The target is the small subunit of assimilatory nitrite reductase [NAD(P)H] from Bacillales.

Target sequence: MERTLSRVLIGNYSELPERLGKTVIIGDKEIAVFKLANGKIRAIENRCPHKGGVLAEGMVSGEHIFCPMHNWKINVNNGQAQAPDEGCVGTYQVEVKNNSVYVLV

Starting design, an 85-residue minibinder: SRPLRALLRILARYGIPANEPVSAARQRAAVERLKRDPNVRVAVPSPDLAGFQSRDAAAQVFFVLEGDRYRAVSNEEFQEADANQ

Backbone model:
């Protein structure tokens, strides 16, 4: 990881619906961004480690997302698939400032 | 809300009324058809659990198998049932 990250504005906090993922493309990175029911914003790699299902299209429940292809349960805080499924996706830091949402890449 | 009513109408059209239990066989058959509906997101983390969400909105409905019938439950109840799997 580089010592400095770029802050990329992806939208307004108040305009993000709860539990509805959003696909964001930043350079060569495809990122799934979620606003959880508790108001926290999470960002993870958008492609399920199993067969590349689009995680932003998955159903959010609590702090997990269910991949739409095969229902792999991914923890959005750490990117880990829940057993018995094995694998993970990367996570990205998110900053919310003055109704703006930034992803650090 | 409008998105919740629309979601419930879709589910009812596939044979899943939210206000009464549905046999496991009927719901599982409906789920397979609902997975192909572009207006609904579906999660089936286990045979005992089903969740549905509007394609473009936050509206969600959750079900847990109790005995031989699925019952509509809150998001909190669904999360608890899923965690106990």
């Amino acid at each position: 990881m580089e010592r400095t990250l770029s802050r990329v504005l992806i939208g307004n906090y108040s305009e993000l619906p709860e539990r509805l993922g959003k696909t964001v493309i930043i350079g060569d990175k495809e990122i799934a961004v979620f606003k959880l029911a508790n108001g926290k914003i999470r960002a993870i790699e958008n492609r399920c480690p199993h067969k590349g299902g689009v995680l932003a299209e998955g159903m959010v429940s609590g702090e997990h997302i269910f991949c739409p292809m095969h229902n792999w349960k991914i923890n959005v805080n750490n990117g880990q698939a829940q057993a018995p499924d094995e694998g993970c996706v990367g996570t990205y830091q998110v900053e919310v400032k003055n109704n703006s949402v930034y992803v650090l890449v | 809300s409008r998105p919740l009513r629309a979601l419930l109408r879709i589910l009812a059209r596939y044979g899943i009324p939210a206000n009464e239990p549905v046999s496991a066989a009927r719901q599982r058959a409906a789920v397979e058809r609902l997975k192909r509906d572009p207006n609904v997101r579906v999660a089936v983390p286990s045979p005992d659990l089903a969740g549905f969400q509007s394609r473009d909105a936050a509206a969600q409905v959750f079900f847990v198998l109790e005995g031989d019938r699925y019952r509509a439950v809150s998001n909190e109840e669904f999360q608890e049932a899923d965690a106990n799997q």

Every structure and binding outcome below is a computed prediction, and none has been measured.

## Mutant 1: Asn75Arg/Gln79Leu

Asn75Arg/Gln79Leu brings a large predicted loss in engagement of the target. In the starting binder's third helix, Asn75 hydrogen-bonds to target Ser61, while Gln79 grazes target Ser61 and Gly62. The mutant cannot be placed reliably on the target, and the effects of the two mutations cannot be separated.

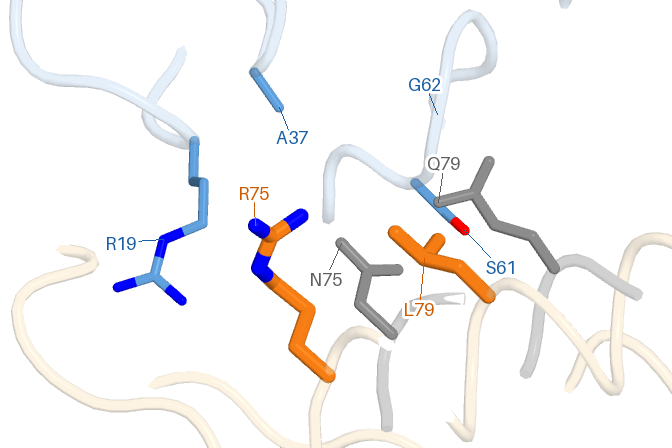
Asn75Arg/Gln79Leu near target Arg19, Ser61 and Gly62, with old side chains in gray, new ones in orange and target residues in blue. These views use one predicted model apiece and draw its polar contacts as dashes; the text goes by what most predictions agree on, which may be fewer bonds.

## Mutant 2: Gly51Phe

Given Gly51Phe, the binder is expected to fall short of the starting design. Binder Gly51, in the second strand, lies just within reach of target Met59. With phenylalanine there, no dependable binding mode emerges, perhaps because the ring needs room that glycine does not.

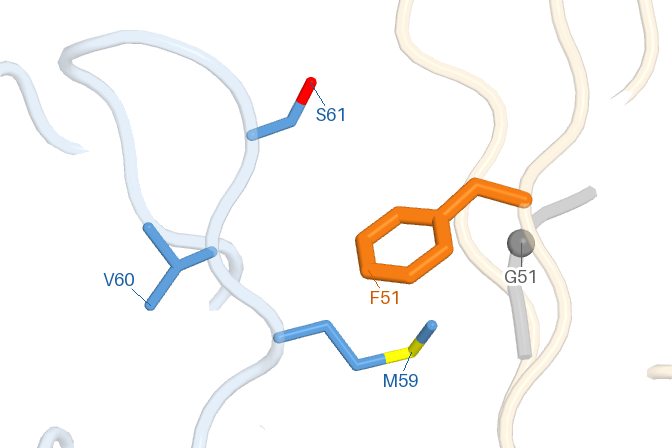
Gly51Phe with target Met59, Val60 and Ser61.

## Mutant 3: Arg41Leu

Arg41Leu moves predicted binding downward. From the binder's first strand, Arg41 lies against target Glu57, forms a salt bridge with it and hydrogen-bonds to the backbone of target Ala56 and Glu57. Leucine offers neither charge nor side-chain hydrogen bonds, which probably explains why the mutant's placement becomes uncertain.

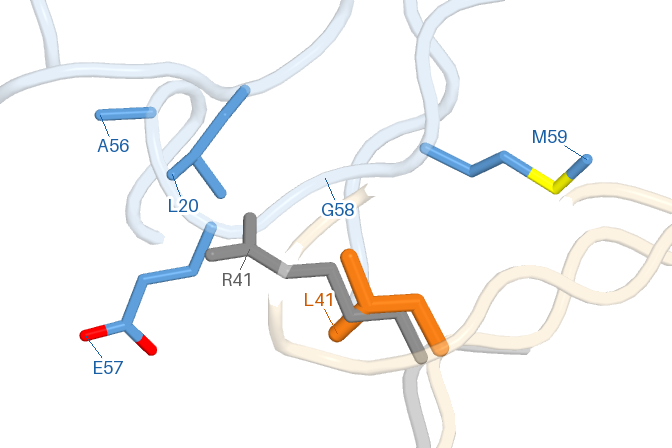
Arg41Leu with target Ala56, Glu57, Gly58 and Met59.

## Mutant 4: Gln53Arg/Asp56Pro

Gln53Arg/Asp56Pro is computed to be strongly negative for binding. Binder Gln53, in the second strand, hydrogen-bonds to the backbone of target Arg19 and rests on target Met59, while binder Asp56, in a loop, skims target Leu20. The mutant has no well-defined position on the target. A positive charge near target Arg19 or a proline-stiffened loop could be responsible.

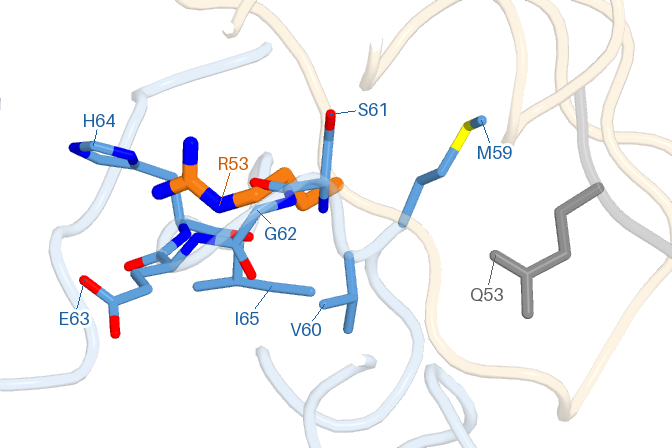
Gln53Arg, with the mutant laid onto the earlier design's pose, beside target Met59, Val60, Ser61 and Gly62.

## Mutant 5: Gln79Glu

Under Gln79Glu, the modelled interface becomes stronger. Where the binder's glutamine only brushes target Ser61 and Gly62, glutamate hydrogen-bonds to Ser61 and to the Gly62 backbone. A carboxylate is a good acceptor for hydroxyl and backbone NH groups, so a closer fit to this patch may underlie the gain. This mutant becomes the best design so far.

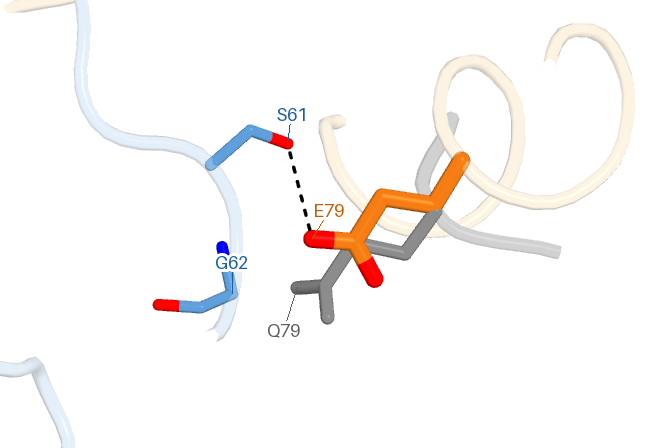
Gln79Glu with target Ser61 and Gly62.

## Mutant 6: Arg55Lys

With Arg55Lys, the binder is expected to bind more tightly. Arg55, in a binder loop, forms a salt bridge with target Glu57, whereas lysine gives this up and only grazes target Leu20. Elsewhere, binder Arg41 comes to rest on target Met59, and the backbone of binder Val42 hydrogen-bonds to target Asn71. The benefit therefore seems indirect, arising from a better seating of the first strand. Lys55 is carried forward with Glu79.

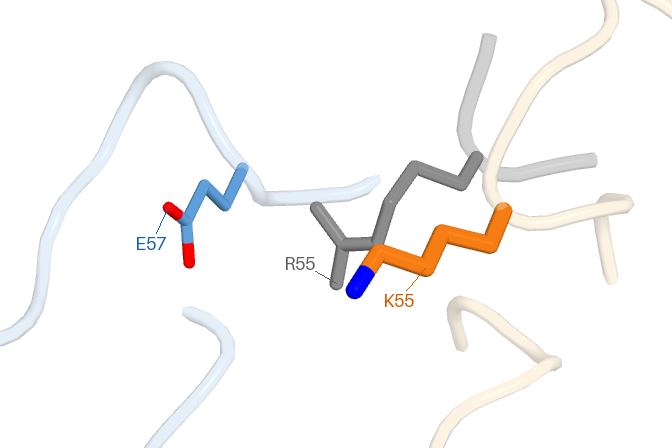
Arg55Lys with target Glu57.

## Mutant 7: Ala58Arg

The predicted result of Ala58Arg is a large loss of binding. Binder Ala58, in a loop, lightly touches target Glu18, Arg19 and Leu20. Arginine holds no lasting contact, although neighbouring binder Ala57 now settles on target Leu20. The site may have little room for a larger side chain.

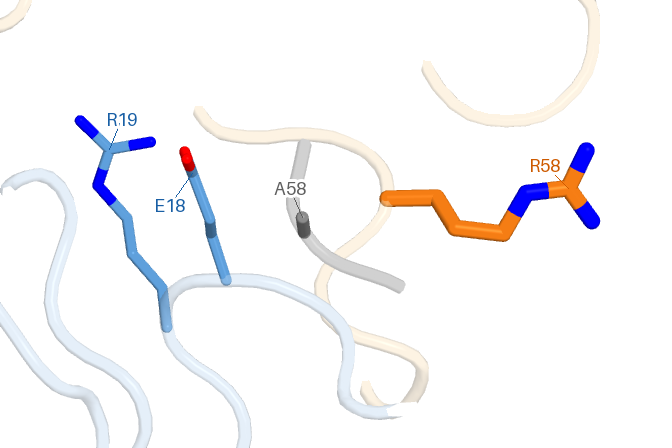
Ala58Arg with target Glu18 and Arg19.

## Mutant 8: Arg41Ser

Given Arg41Ser, predicted binding falls far short of the best design so far. Binder Arg41 here hydrogen-bonds to the target backbone from Ala56 to Gly58 and lies along target Glu57, Gly58 and Met59. Serine scarcely reaches this surface. The hydrogen bonds from binder Val42 to target Asn71 and from binder Gln53 to target Arg19 also disappear, suggesting that the long arginine steadies the surrounding interface.

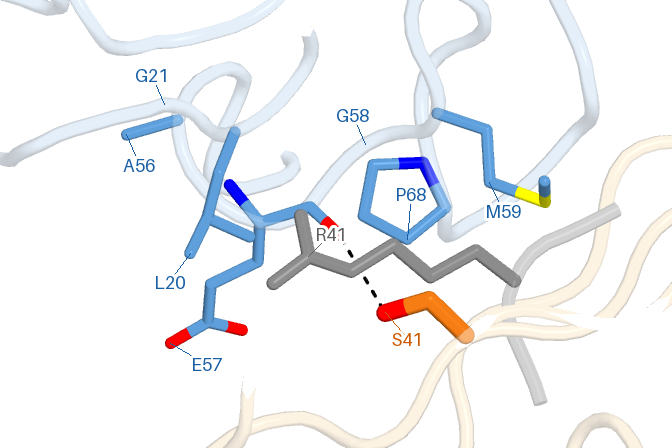
Arg41Ser with target Ala56, Glu57, Gly58 and Met59.

## Mutant 9: Ala57Ser/Ala58Val

For Ala57Ser/Ala58Val, the predicted direction of binding is downward. At binder position 57, serine skims target Leu20 just as alanine does, while Val58 turns a light touch on Leu20 into real packing. These contacts do not explain the decline, and neither mutation can be singled out.

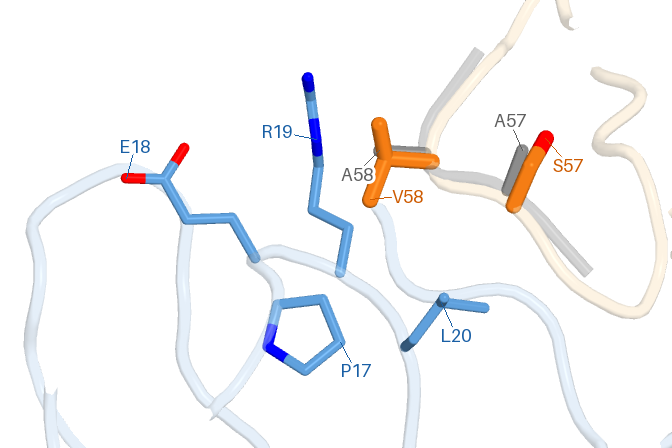
Ala57Ser/Ala58Val with target Glu18, Arg19 and Leu20.

## Mutant 10: Glu79Ile

Computed against the best design so far, Glu79Ile is roughly neutral for binding. Isoleucine keeps the packing on target Gly62 but loses the hydrogen bond to its backbone. Binder Lys35 and Ala57 gain packing on target Asn71 and Leu20 respectively, while binder Arg41 and Gln60 give up some contacts. These changes may cancel, and a snug fit at position 79 may matter as much as charge. Glu79 stays.

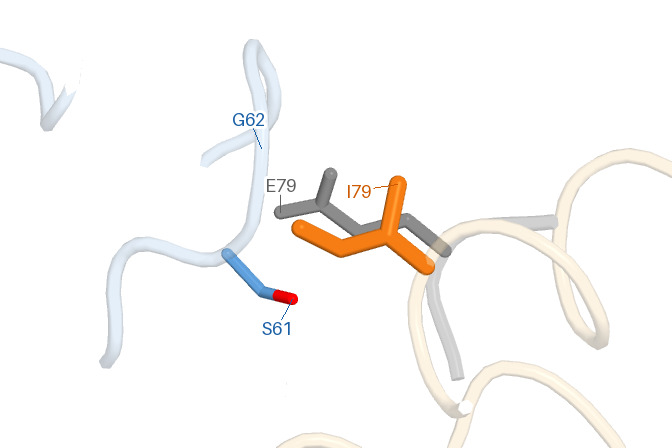
Glu79Ile with target Ser61 and Gly62.

## Mutant 11: Ala58Ile

Under Ala58Ile, the interface is predicted to become much weaker. The binder's alanine sits at the edge of target residues 18 to 20, and with isoleucine no reliable complex is found. Charged and hydrophobic replacements have now both fared poorly here, which points to size as the likely problem.

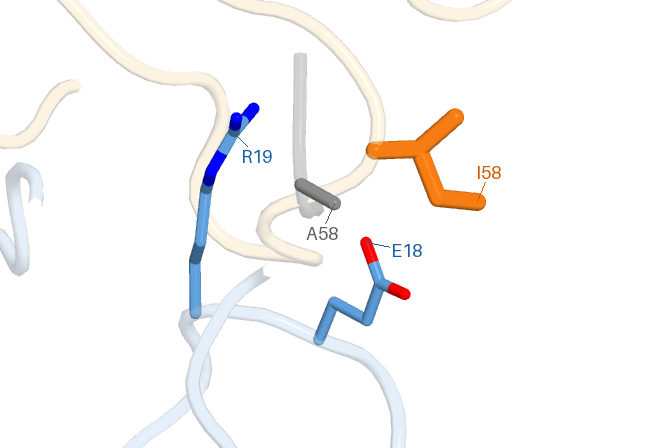
Ala58Ile with target Glu18 and Arg19.

## Mutant 12: Pro45Thr

With Pro45Thr, the binder is expected to bind far less tightly. Both residues, in the loop after the binder's first strand, lie against target Phe66. Binder Arg41 loses its hydrogen bond to the target Ala56 backbone, and binder Ala57 gains packing on target Leu20. Such small changes hardly account for the drop, but proline's rigid ring may hold the loop in a useful shape.

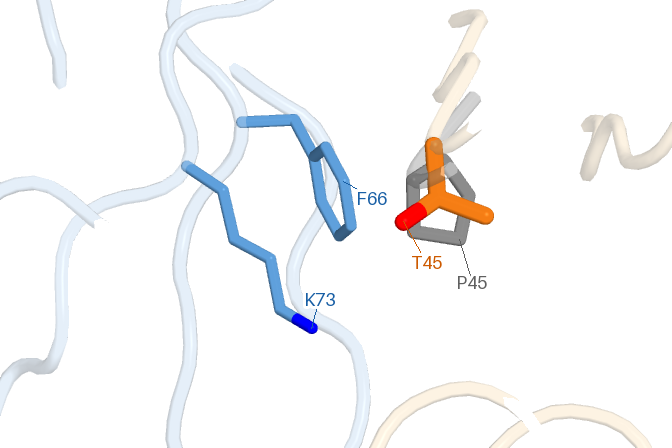
Pro45Thr with target Phe66 and Lys73.

## Mutant 13: Ala43Gln/Ala57Arg

Ala43Gln/Ala57Arg improves predicted engagement of the target. In the binder's first strand, Ala43 simply rests on target Met59 and Phe66. Glutamine, whose amide both donates and accepts hydrogen bonds, keeps the Met59 packing and bonds to target Asn71 and to the backbone of target Met59, Phe66 and Cys67. Binder Ala57 only skims target Leu20, whereas arginine lies along target Leu20 and Glu57 and hydrogen-bonds to the backbone of target Gly21 and Ala56.

The binder also shifts on the target. Its Pro45 and Phe78 now meet target Met59 and its Asn75 meets target Arg19, while its Arg41 loses the packing on target Glu57 and the backbone bonds to Ala56 and Glu57. Both new side chains plausibly contribute, but their shares are unknown. The pair is carried forward.

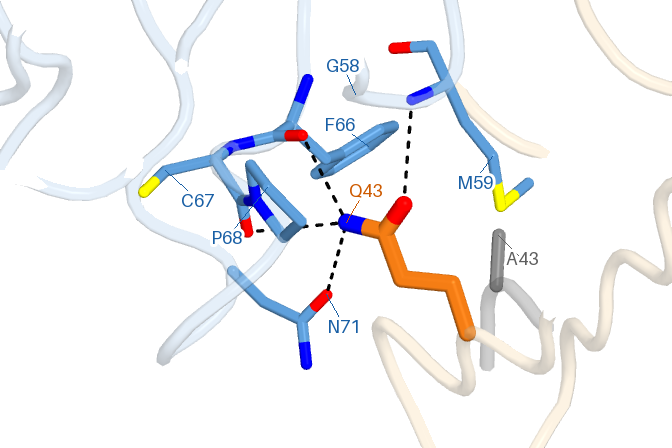
Ala43Gln, with the old binder laid onto the new pose, beside target Met59, Phe66, Cys67 and Asn71.

## Mutant 14: Glu79Asp

Given Glu79Asp, the binder is expected to roughly equal the best design so far. In the shifted arrangement, binder Glu79 forms a salt bridge with target Arg19, lies against target Ser61 and Gly62 and hydrogen-bonds to the Gly62 backbone. The shorter aspartate keeps all but the Gly62 packing, and binder Phe62 gains contact with target Arg19. Either acid appears to reach far enough, and Glu79 is retained.

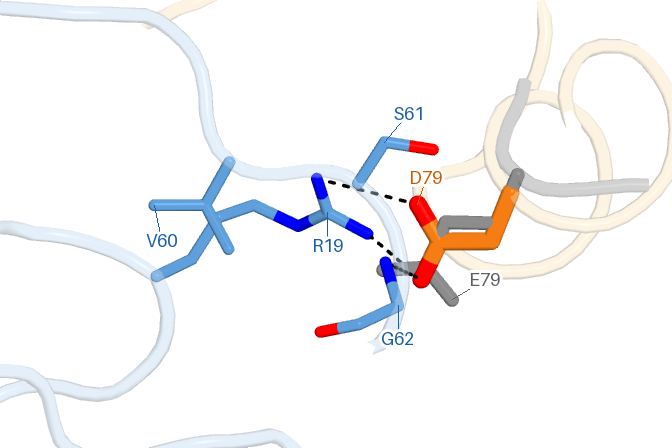
Glu79Asp with target Arg19, Ser61 and Gly62.

## Mutant 15: Gln43Trp

Gln43Trp sends predicted binding sharply downward. Tryptophan still lies on target Met59 but makes none of the glutamine's hydrogen bonds. Binder Arg41 regains packing on target Glu57, but binder Pro45 leaves target Met59 and binder Glu79 stops packing on target Gly62. A bulky ring seems a poor substitute for an amide among these backbone groups.

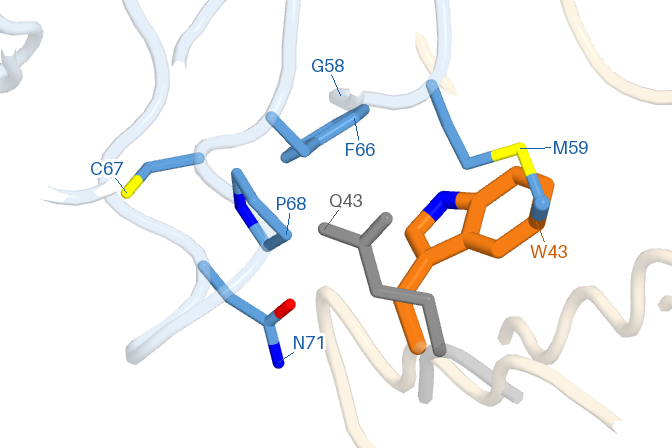
Gln43Trp with target Met59, Phe66, Cys67 and Asn71.

## Mutant 16: Phe78Tyr/Glu79Ser

The computed effect of Phe78Tyr/Glu79Ser on binding is strongly negative. In the binder's third helix, Phe78 covers target Met59, and Glu79 engages target Arg19, Ser61 and Gly62. The mutant's placement is unresolved. A hydroxyl added to a nonpolar contact, the loss of the acid's reach and charge, or both could be the cause.

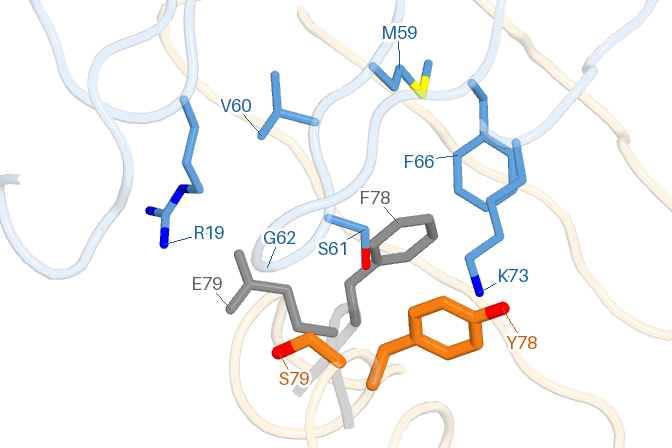
Phe78Tyr/Glu79Ser with target Arg19, Met59, Ser61 and Gly62.

## Mutant 17: Arg41Leu

Under Arg41Leu, now made in the shifted design, the modelled interface becomes much weaker. Binder Arg41 contributes a salt bridge to target Glu57, while leucine keeps no persistent contact. A new salt bridge from binder Glu76 to target Arg19 does not compensate. A long, positive side chain thus seems valuable here in both arrangements.

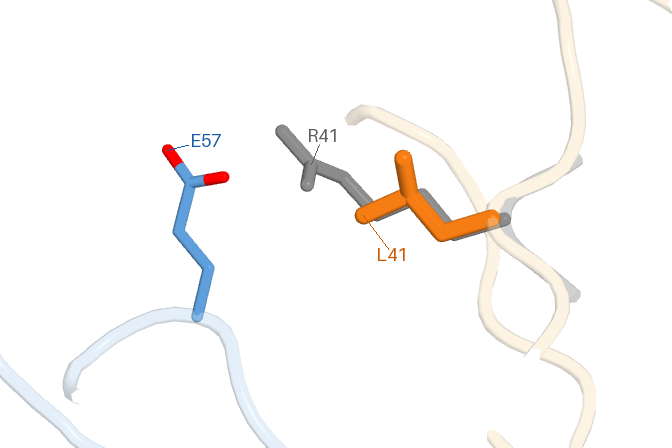
Arg41Leu with target Glu57.

## Mutant 18: Phe78Lys

With Phe78Lys, the binder is expected to bind much less tightly. Binder Phe78 lies on target Met59, a favorable pairing of an aromatic ring with a sulfur-containing side chain. With lysine, no trustworthy binding mode is found, probably because a flexible, charged residue replaces that nonpolar face.

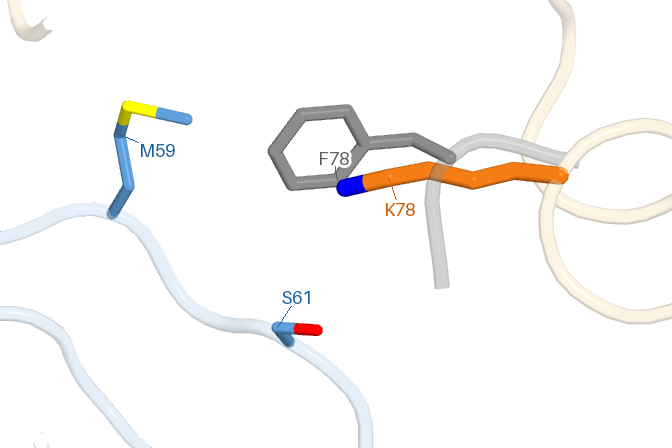
Phe78Lys, with the mutant laid onto the earlier design's pose, beside target Met59 and Ser61.

## Mutant 19: Gln43Tyr/Arg57Thr

Gln43Tyr/Arg57Thr brings a large predicted loss in engagement of the target. It removes binder Gln43, which bonds to target Met59, Phe66, Cys67 and Asn71, and binder Arg57, which bonds to target Gly21 and Ala56. The mutant cannot be positioned with confidence. The result echoes the aromatic replacement in Gln43Trp, although the short threonine may contribute as well.

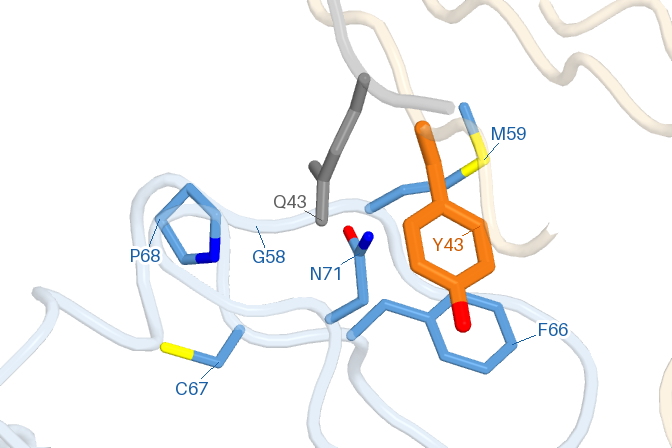
Gln43Tyr with target Met59, Phe66, Cys67 and Asn71.

## What the target wants from a binder

The best design overall is mutant 13, which carries Ala43Gln/Arg55Lys/Ala57Arg/Gln79Glu. It has a confidently modelled interface and is predicted to bind far better than the starting design.

Final sequence: SRPLRALLRILARYGIPANEPVSAARQRAAVERLKRDPNVRVQVPSPDLAGFQSKDRAAQVFFVLEGDRYRAVSNEEFEEADANQ

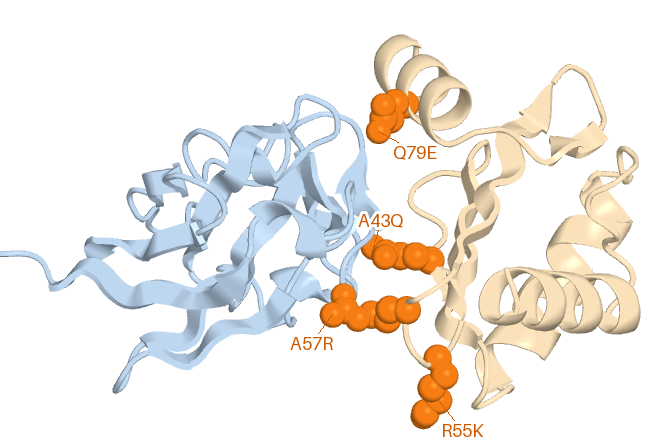
The whole final complex, with the target in pale blue, the binder in pale orange and the side chains that differ from the start as orange spheres.

The predictions favor a nonpolar cover over target Met59, supplied by binder Pro45, Phe62 and Phe78, surrounded by polar side chains that reach the target's backbone. Glutamine at binder position 43 and arginine at 57, which were introduced together, provide most of those backbone hydrogen bonds, and the backbone of binder Val44 adds a bond to target Asn71.

Complementary charges complete the interface: binder Arg41 pairs with target Glu57, binder Asp82 with target Lys73, and binder Glu79 with target Arg19. Position 79 has some latitude, since aspartate serves about as well, as does isoleucine before the binder shifts. At binder position 55, lysine is favored over arginine despite the loss of a salt bridge.

On the binder, the predictions argue against leucine or serine at 41, aromatic rings at 43, threonine in place of Pro45, lysine in place of Phe78, and added bulk at Gly51 or Ala58.